Engineer: The target is the type I-E CRISPR-associated protein Cas6/Cse3/CasE from Bifidobacterium.

Target sequence: MPLFTRVTLNPVNPDVRKVLRSPEAIHAVVNAATSGSSRPLWRLDGDRLYIVSDQLDTDRLEARLGKPIINTLDYQPFLDKLQNGETRRFALTATPVISKDGKRTPLRTPTGMHQWAERKLIQTGACLDALDILDVHATQFNRQGRKLTFHTVEYTGVLTVTDRDKLTHAMLAGIGHGKAYGLGLMLLF

Starting minibinder: MLTRKEILEKLAKVIEKYSPELAEKIRDDNTVEEVEDIFKDFLKIVTTTDDLFDAQLLLNEVEEASQ

This is the structural model for those sequences.
Amino acid sequence: MPLFTRVTLNPVNPDVRKVLRSPEAIHAVVNAATSGSSRPLWRLDGDRLYIVSDQLDTDRLEARLGKPIINTLDYQPFLDKLQNGETRRFALTATPVISKDGKRTPLRTPTGMHQWAERKLIQTGACLDALDILDVHATQFNRQGRKLTFHTVEYTGVLTVTDRDKLTHAMLAGIGHGKAYGLGLMLLF
Amino acid sequence: MLTRKEILEKLAKVIEKYSPELAEKIRDDNTVEEVEDIFKDFLKIVTTTDDLFDAQLLLNEVEEASQ
């Protein structure tokens, strides 16, 4: 049963500030709270941390994040109501790349980033109707002593559902790379 | 334990930030299916993830209270 959780953070709390400094710290907190069954998705939006997961240990969130406000809902009823042909607004923070000879190359042009989003939606059971790019930035973190950089794009737009089962699967599995680092959680409105 | 009517009033409060008309429809004596249809119209106008999350949570509670 997929859970959709909102964690409301206190941004002046020192423990919260430590975690929010880096995507790898957020990843560690989320993994600890969702351990056992699936790869969680998360998205940080100001002082709101959103998590999609099969399970959630609220004590483990509180151990790292002070006393946040935690609200969890069953995501399945929302996903079950999606219908083919339906138009929805969406938001997605992702890393648009192209694979060539086993290497990932960031797509940095507006055309490349647009084509990436269009192709990804087709691959996941949707059709892109309209797209805005709200922000483009680099997200950096350390992984086992190595510096990794994600070319990060904040998308919003309108899509039409073409294969609801495929789209709901992709929303739970994540879209694109960098899922452990807060990328690939698509929201529908 | 909130009643179905109390949950619907909370949902109407979230929706009325965007549309007083949709909020009044939620307050009417509706079936779960009618509430879900009104909710689809709300989804077209909601602008924040917080309000989406709050509204979805309350809709789930209506559905549970109606079983």

Analyst: Every structure and binding outcome discussed here is a computational prediction, not a measurement.

Engineer: What happens when the first step swaps binder phenylalanine 53 to leucine, in helix 4?

Analyst: Computed binding goes down sharply. Phe53 rests against the target's Phe4, Thr5, Arg6, Asn71 and Leu73, and with leucine no reliable complex emerges. Those strands probably need a broad, flat ring to cover them.

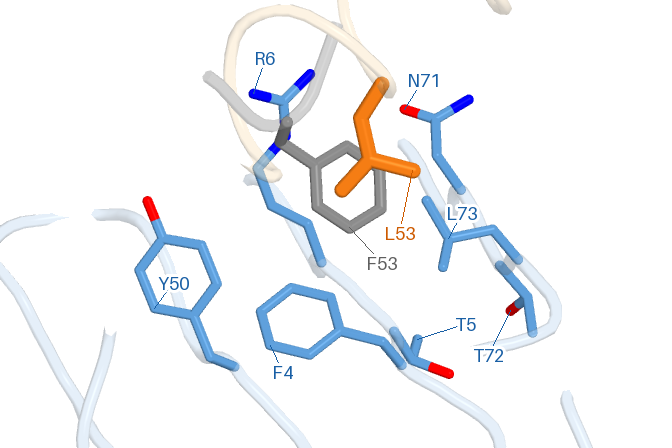
Phenylalanine 53 to leucine, with the old side chain gray, the new one orange and target residues, including Phe4, Arg6 and Leu73, blue. Here and below, any dashes link polar atoms that lie close in one sampled model; the text counts only contacts that most of the models share.

Engineer: And phenylalanine 53 to asparagine, with threonine 48 to isoleucine in the preceding loop?

Analyst: That design is predicted to bind far more weakly, and its placement is uncertain. Thr48 only grazed target Phe189, so I suspect the lost ring, though the swaps aren't separated.

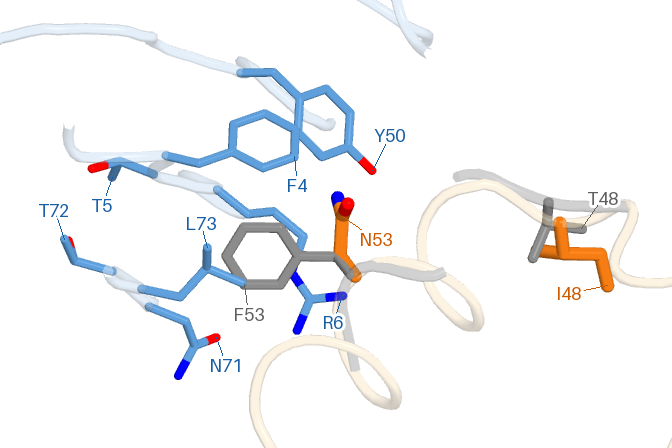
Phenylalanine 53 to asparagine and threonine 48 to isoleucine, overlaid on the earlier pose, with target Phe4, Arg6 and Leu73.

Engineer: What about threonine 49 to histidine and phenylalanine 53 to threonine, both in helix 4?

Analyst: Computed binding falls steeply. Thr49 lay against target Tyr50, so two contact sites change at once, and the model is too uncertain to show what replaces them.

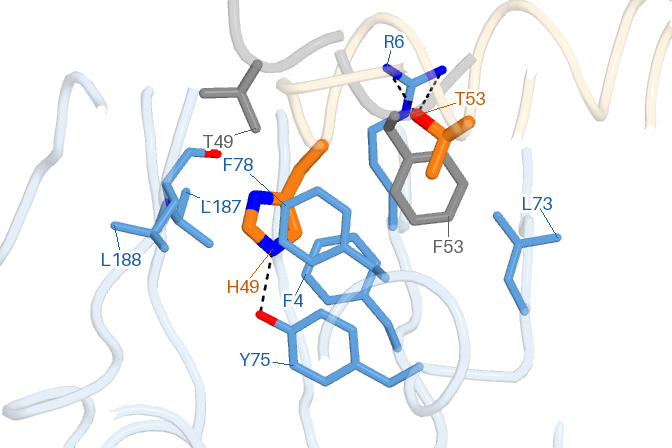
Threonine 49 to histidine and phenylalanine 53 to threonine, with target Phe4, Arg6 and Leu73.

Engineer: Threonine 49 to isoleucine, with leucine 52 to methionine one turn along?

Analyst: Computed binding goes up, and this becomes the working design. Ile49 keeps target Tyr50 and adds Leu187 and Phe189, while Met52 keeps target Phe189 and reaches Phe78. Binder Leu43 loses its hold on target Arg89 and Phe189, but the pair's wider hydrophobic coverage apparently outweighs that.

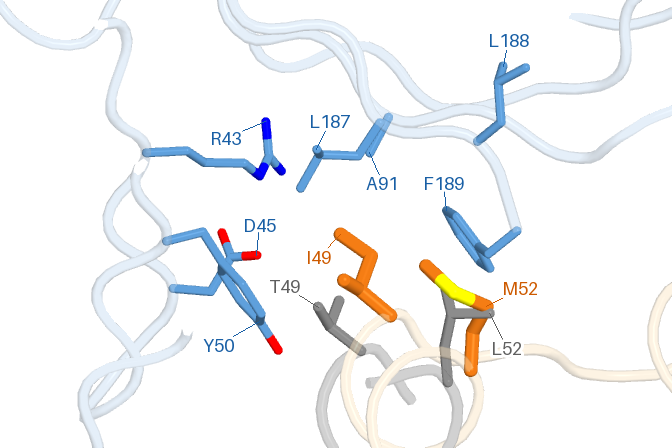
Threonine 49 to isoleucine and leucine 52 to methionine, with target Tyr50, Leu187 and Phe189.

Engineer: How does that design take phenylalanine 53 to tryptophan?

Analyst: It is predicted to bind much more weakly. Tryptophan touches nearly the same target residues, trading Asn71 for Tyr50, which hardly explains the drop. The larger ring may fit less comfortably.

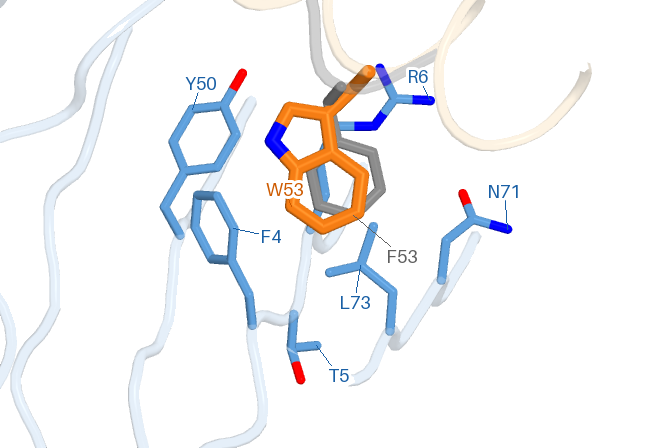
Phenylalanine 53 to tryptophan, beside target Phe4, Tyr50 and Asn71.

Engineer: Next, glutamate 36 to glutamine in helix 3, and aspartate 50 to glutamine in helix 4?

Analyst: Computed binding plunges, leaving no trustworthy pose. Glu36 only brushed target Lys81, but Asp50 formed salt bridges with target Arg6 and Arg48 and a hydrogen bond with Tyr50. Neutral glutamine cannot form salt bridges, making position 50 the likelier cause.

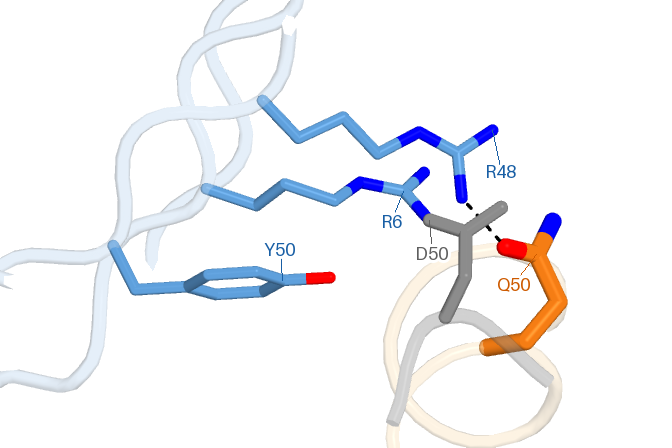
Aspartate 50 to glutamine, with target Arg6, Arg48 and Tyr50.

Engineer: What does phenylalanine 53 to threonine do alone?

Analyst: Predicted binding is far weaker. Of the ring's target partners, little threonine retains only Arg6, and binder Gln56 slips off target Phe78. Threonine seems too small to cover the patch.

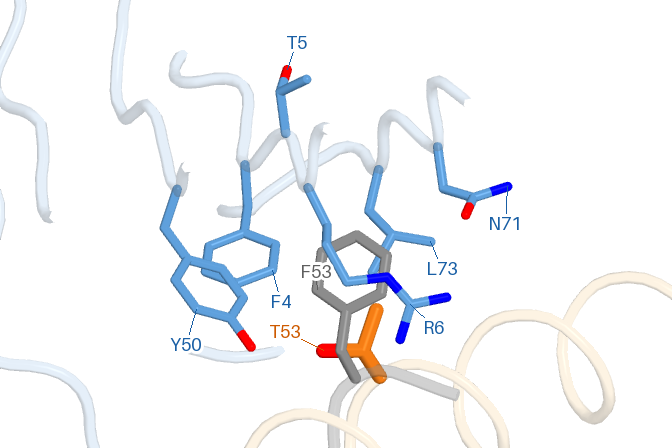
Phenylalanine 53 to threonine, with target Phe4, Arg6 and Leu73.

Engineer: And aspartate 50 to leucine with glutamine 56 to serine, further along helix 4?

Analyst: Computed binding goes down a long way, with no dependable arrangement. Leucine offers the target's arginines no charge, and serine is probably too short for target Leu73 and Phe78, where Gln56 lay. Either could matter.

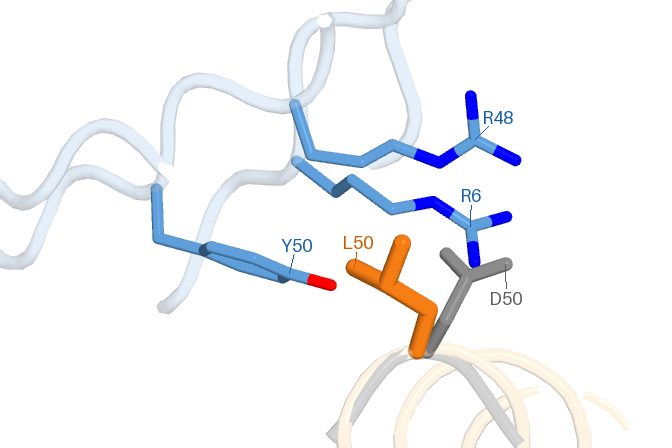
Aspartate 50 to leucine, overlaid on the earlier pose, with target Arg6, Arg48 and Tyr50.

Engineer: In the same helix, aspartate 54 to tyrosine and asparagine 60 to phenylalanine?

Analyst: This variant is predicted to bind more weakly. Asp54's salt bridge with target Arg6 gives way to a glancing contact, and Phe60 skims target Leu73 just as asparagine did. Neither ring appears to repay the lost charge pair.

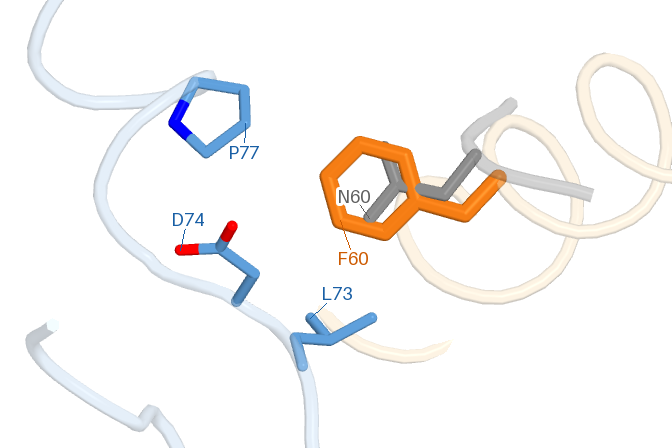
Asparagine 60 to phenylalanine, near target Leu73, Asp74 and Pro77.

Engineer: Suppose leucine 43 to aspartate, in helix 3, accompanies phenylalanine 53 to leucine?

Analyst: Computed binding drops heavily. Leu43 hardly reached target Arg88 and Phe189, whereas Asp43 makes a backbone hydrogen bond with target Lys81 in a shifted pose. Leu53 loses target Thr5, and Gln56 loses target Phe78. The result fits the earlier cost of replacing Phe53, though aspartate may contribute.

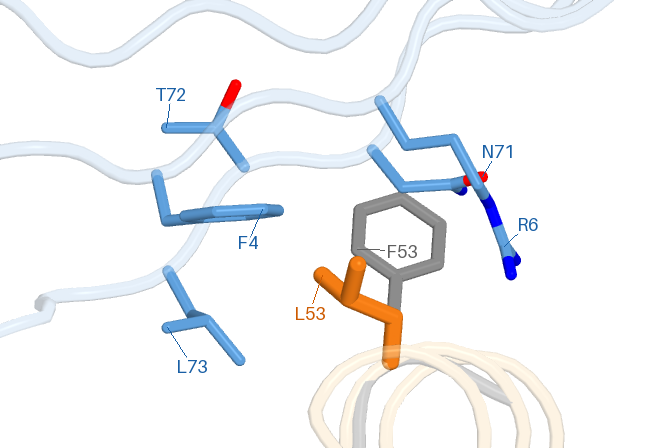
Phenylalanine 53 to leucine, with the old binder overlaid on the new pose, near target Phe4, Arg6 and Leu73.

Engineer: How about glutamate 36 to arginine and isoleucine 49 to leucine?

Analyst: Much weaker binding is predicted. Arg36 finds no stable partner, Leu49 keeps isoleucine's neighbors, and Met52 even gains target Phe4, so the contacts give no clear reason. Repulsion from target Lys81 or leucine's different branching might be responsible.

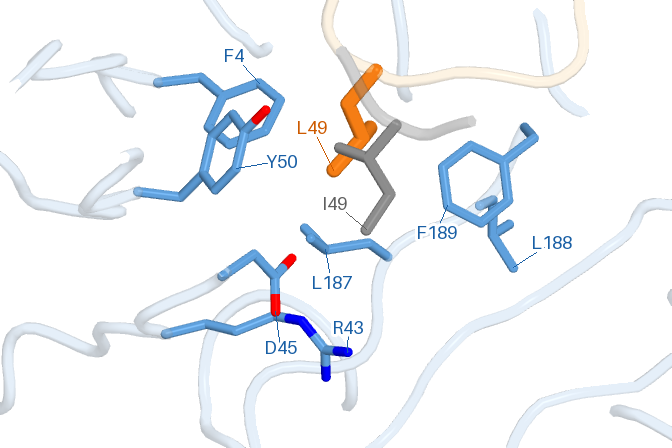
Isoleucine 49 to leucine, with target Tyr50, Leu187 and Phe189.

Engineer: Leucine 43 to histidine?

Analyst: Computed binding is about unchanged, so the working design keeps leucine. Histidine exchanges faint contacts for a backbone hydrogen bond with target Lys81, in a different pose, with no evident benefit.

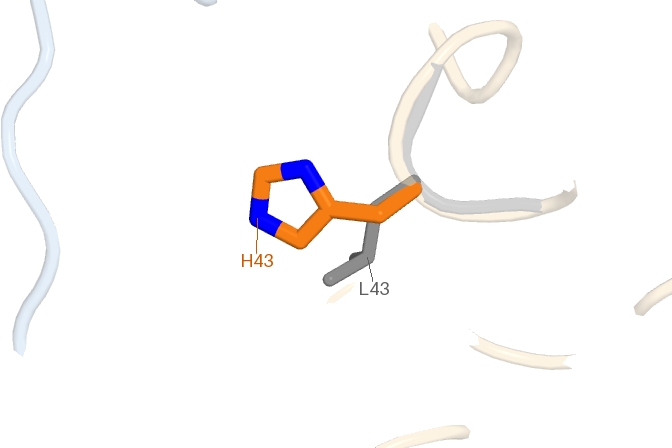
Leucine 43 to histidine, with the old binder overlaid on the new pose and no target residue near enough to draw.

Engineer: Back in helix 4, glutamine 56 to leucine and glutamate 63 to aspartate?

Analyst: Predicted binding stays roughly level, and neither swap is kept. Leu56 still meets target Leu73 and Phe78, and Met52 gains target Phe4, but the shorter Asp63 loses the salt bridge with target Lys81. Gains and losses may cancel.

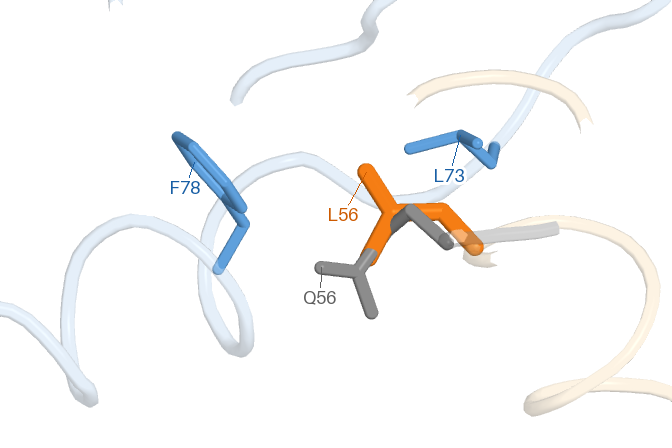
Glutamine 56 to leucine, beside target Leu73 and Phe78.

Engineer: What comes of glutamine 56 to methionine with asparagine 60 to glutamine?

Analyst: The binder is predicted to bind more tightly, and both swaps enter the working design. Met56 adds target Phe4 and Tyr75 to Leu73 and Phe78, as suits a flexible, nonpolar chain among aromatic rings. The longer Gln60 settles against target Leu73 and hydrogen-bonds to Asp74's backbone. Binder Phe39 and Leu59 also gain target Phe78, and Phe53 gains target Tyr50. The credit belongs to the pair.

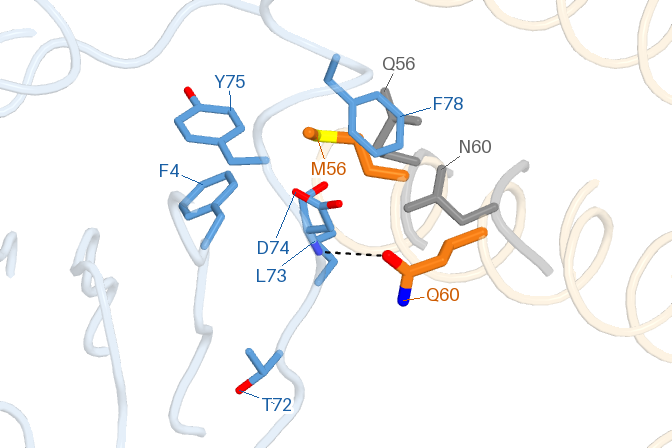
Glutamine 56 to methionine and asparagine 60 to glutamine, with target Phe4, Leu73, Asp74, Tyr75 and Phe78.

Engineer: And lysine 40 to tyrosine, in helix 3?

Analyst: Computed binding goes up, so the working design takes Tyr40. Lysine had no lasting contact, while tyrosine leans on target Lys81, perhaps also relieving repulsion between the lysines. Binder Leu43 regains target Arg89 and Phe189, and Leu57 regains target Leu73.

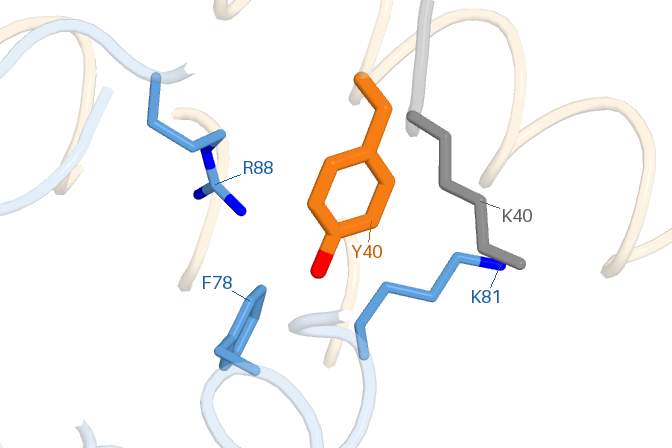
Lysine 40 to tyrosine, with target Phe78, Lys81 and Arg88.

Engineer: What if a step combines glutamate 36 to lysine with aspartate 54 to tyrosine?

Analyst: Computed binding goes down. The acids' salt bridges with target Lys81 and Arg6 disappear, and their replacements make little or no contact. Binder Leu43 disengages again, and Asp50 loses its backbone hydrogen bond with target Arg6. Both variants containing Tyr54 lose ground, suggesting that the charge there helps.

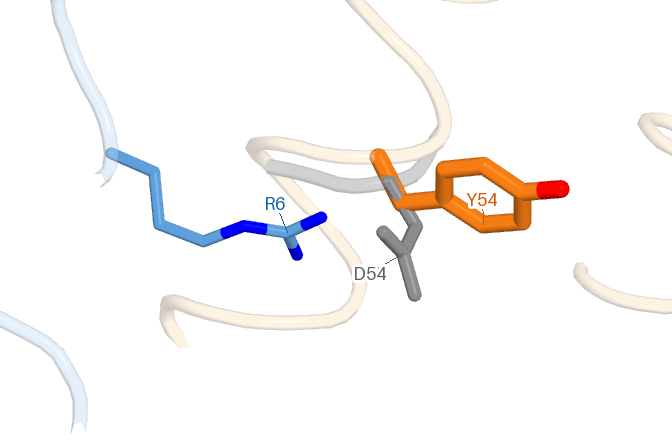
Aspartate 54 to tyrosine, beside target Arg6.

Engineer: Methionine 56 to arginine?

Analyst: That is predicted to bind far more weakly. Arginine keeps only target Phe78 from methionine's partners and comes close to target Arg88, while Met52 loses target Phe4. Lost packing and like-charge repulsion probably combine.

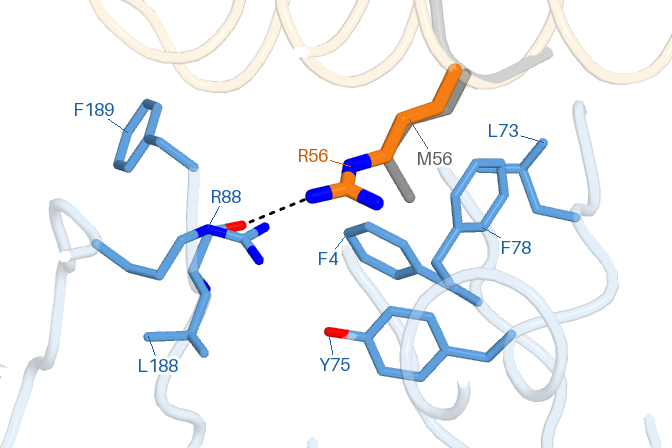
Methionine 56 to arginine, with target Phe4, Phe78 and Arg88.

Engineer: And aspartate 54 to glutamate?

Analyst: Computed binding holds about steady, and aspartate stays. Glutamate preserves the salt bridge with target Arg6, and Gln60 gains contact with target Asp74. Charge seems to matter more here than length.

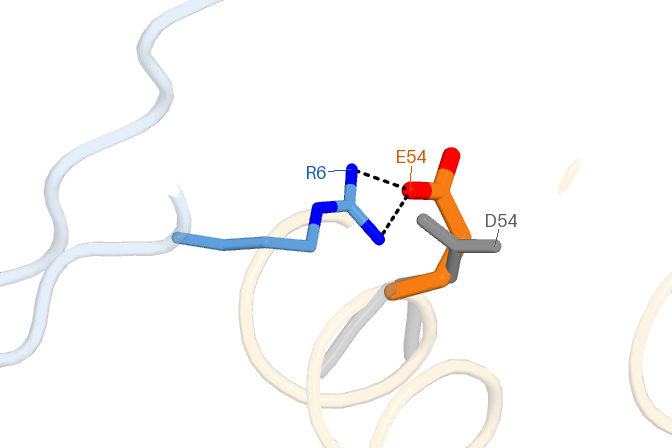
Aspartate 54 to glutamate, beside target Arg6.

Engineer: Which design comes out best overall?

Analyst: The one carrying Tyr40, Ile49, Met52, Met56 and Gln60. It is predicted to bind far more tightly than the starting design, with a confidently modelled interface.

Final sequence: MLTRKEILEKLAKVIEKYSPELAEKIRDDNTVEEVEDIFYDFLKIVTTIDDMFDAMLLLQEVEEASQ

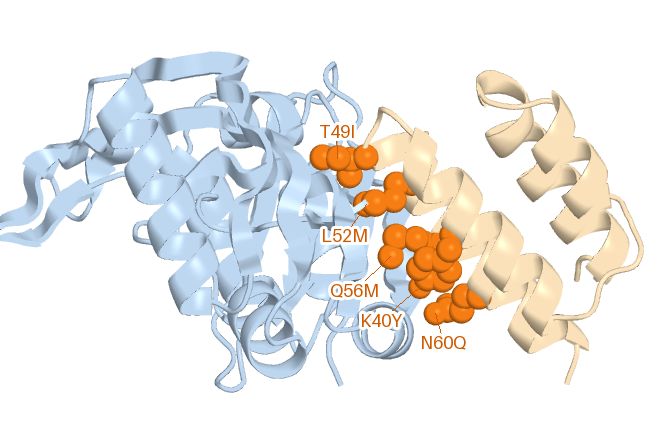
The whole final complex, with the target pale blue, the binder pale orange and side chains changed from the start as orange spheres.

Engineer: So what does this target want from a binder?

Analyst: The predictions favor a hydrophobic face on helix 4, centered on Phe53, where leucine, threonine and tryptophan each cost heavily. Around it they favor branched Ile49 against target Tyr50, Leu187 and Phe189, flexible Met52 and Met56 among the target's aromatic rings, and Gln60 reaching the backbone of target Asp74, although those swaps arrived in pairs. On helix 3, they favor aromatic Tyr40 against target Lys81.

They also favor acids facing the target's positive charges: Asp50 for Arg6 and Arg48, either acid at 54 for Arg6, and Glu36 for Lys81, though those charges were only removed in combined swaps. They disfavor replacing Phe53, giving up those acids, and placing arginine at 56 beside target Arg88.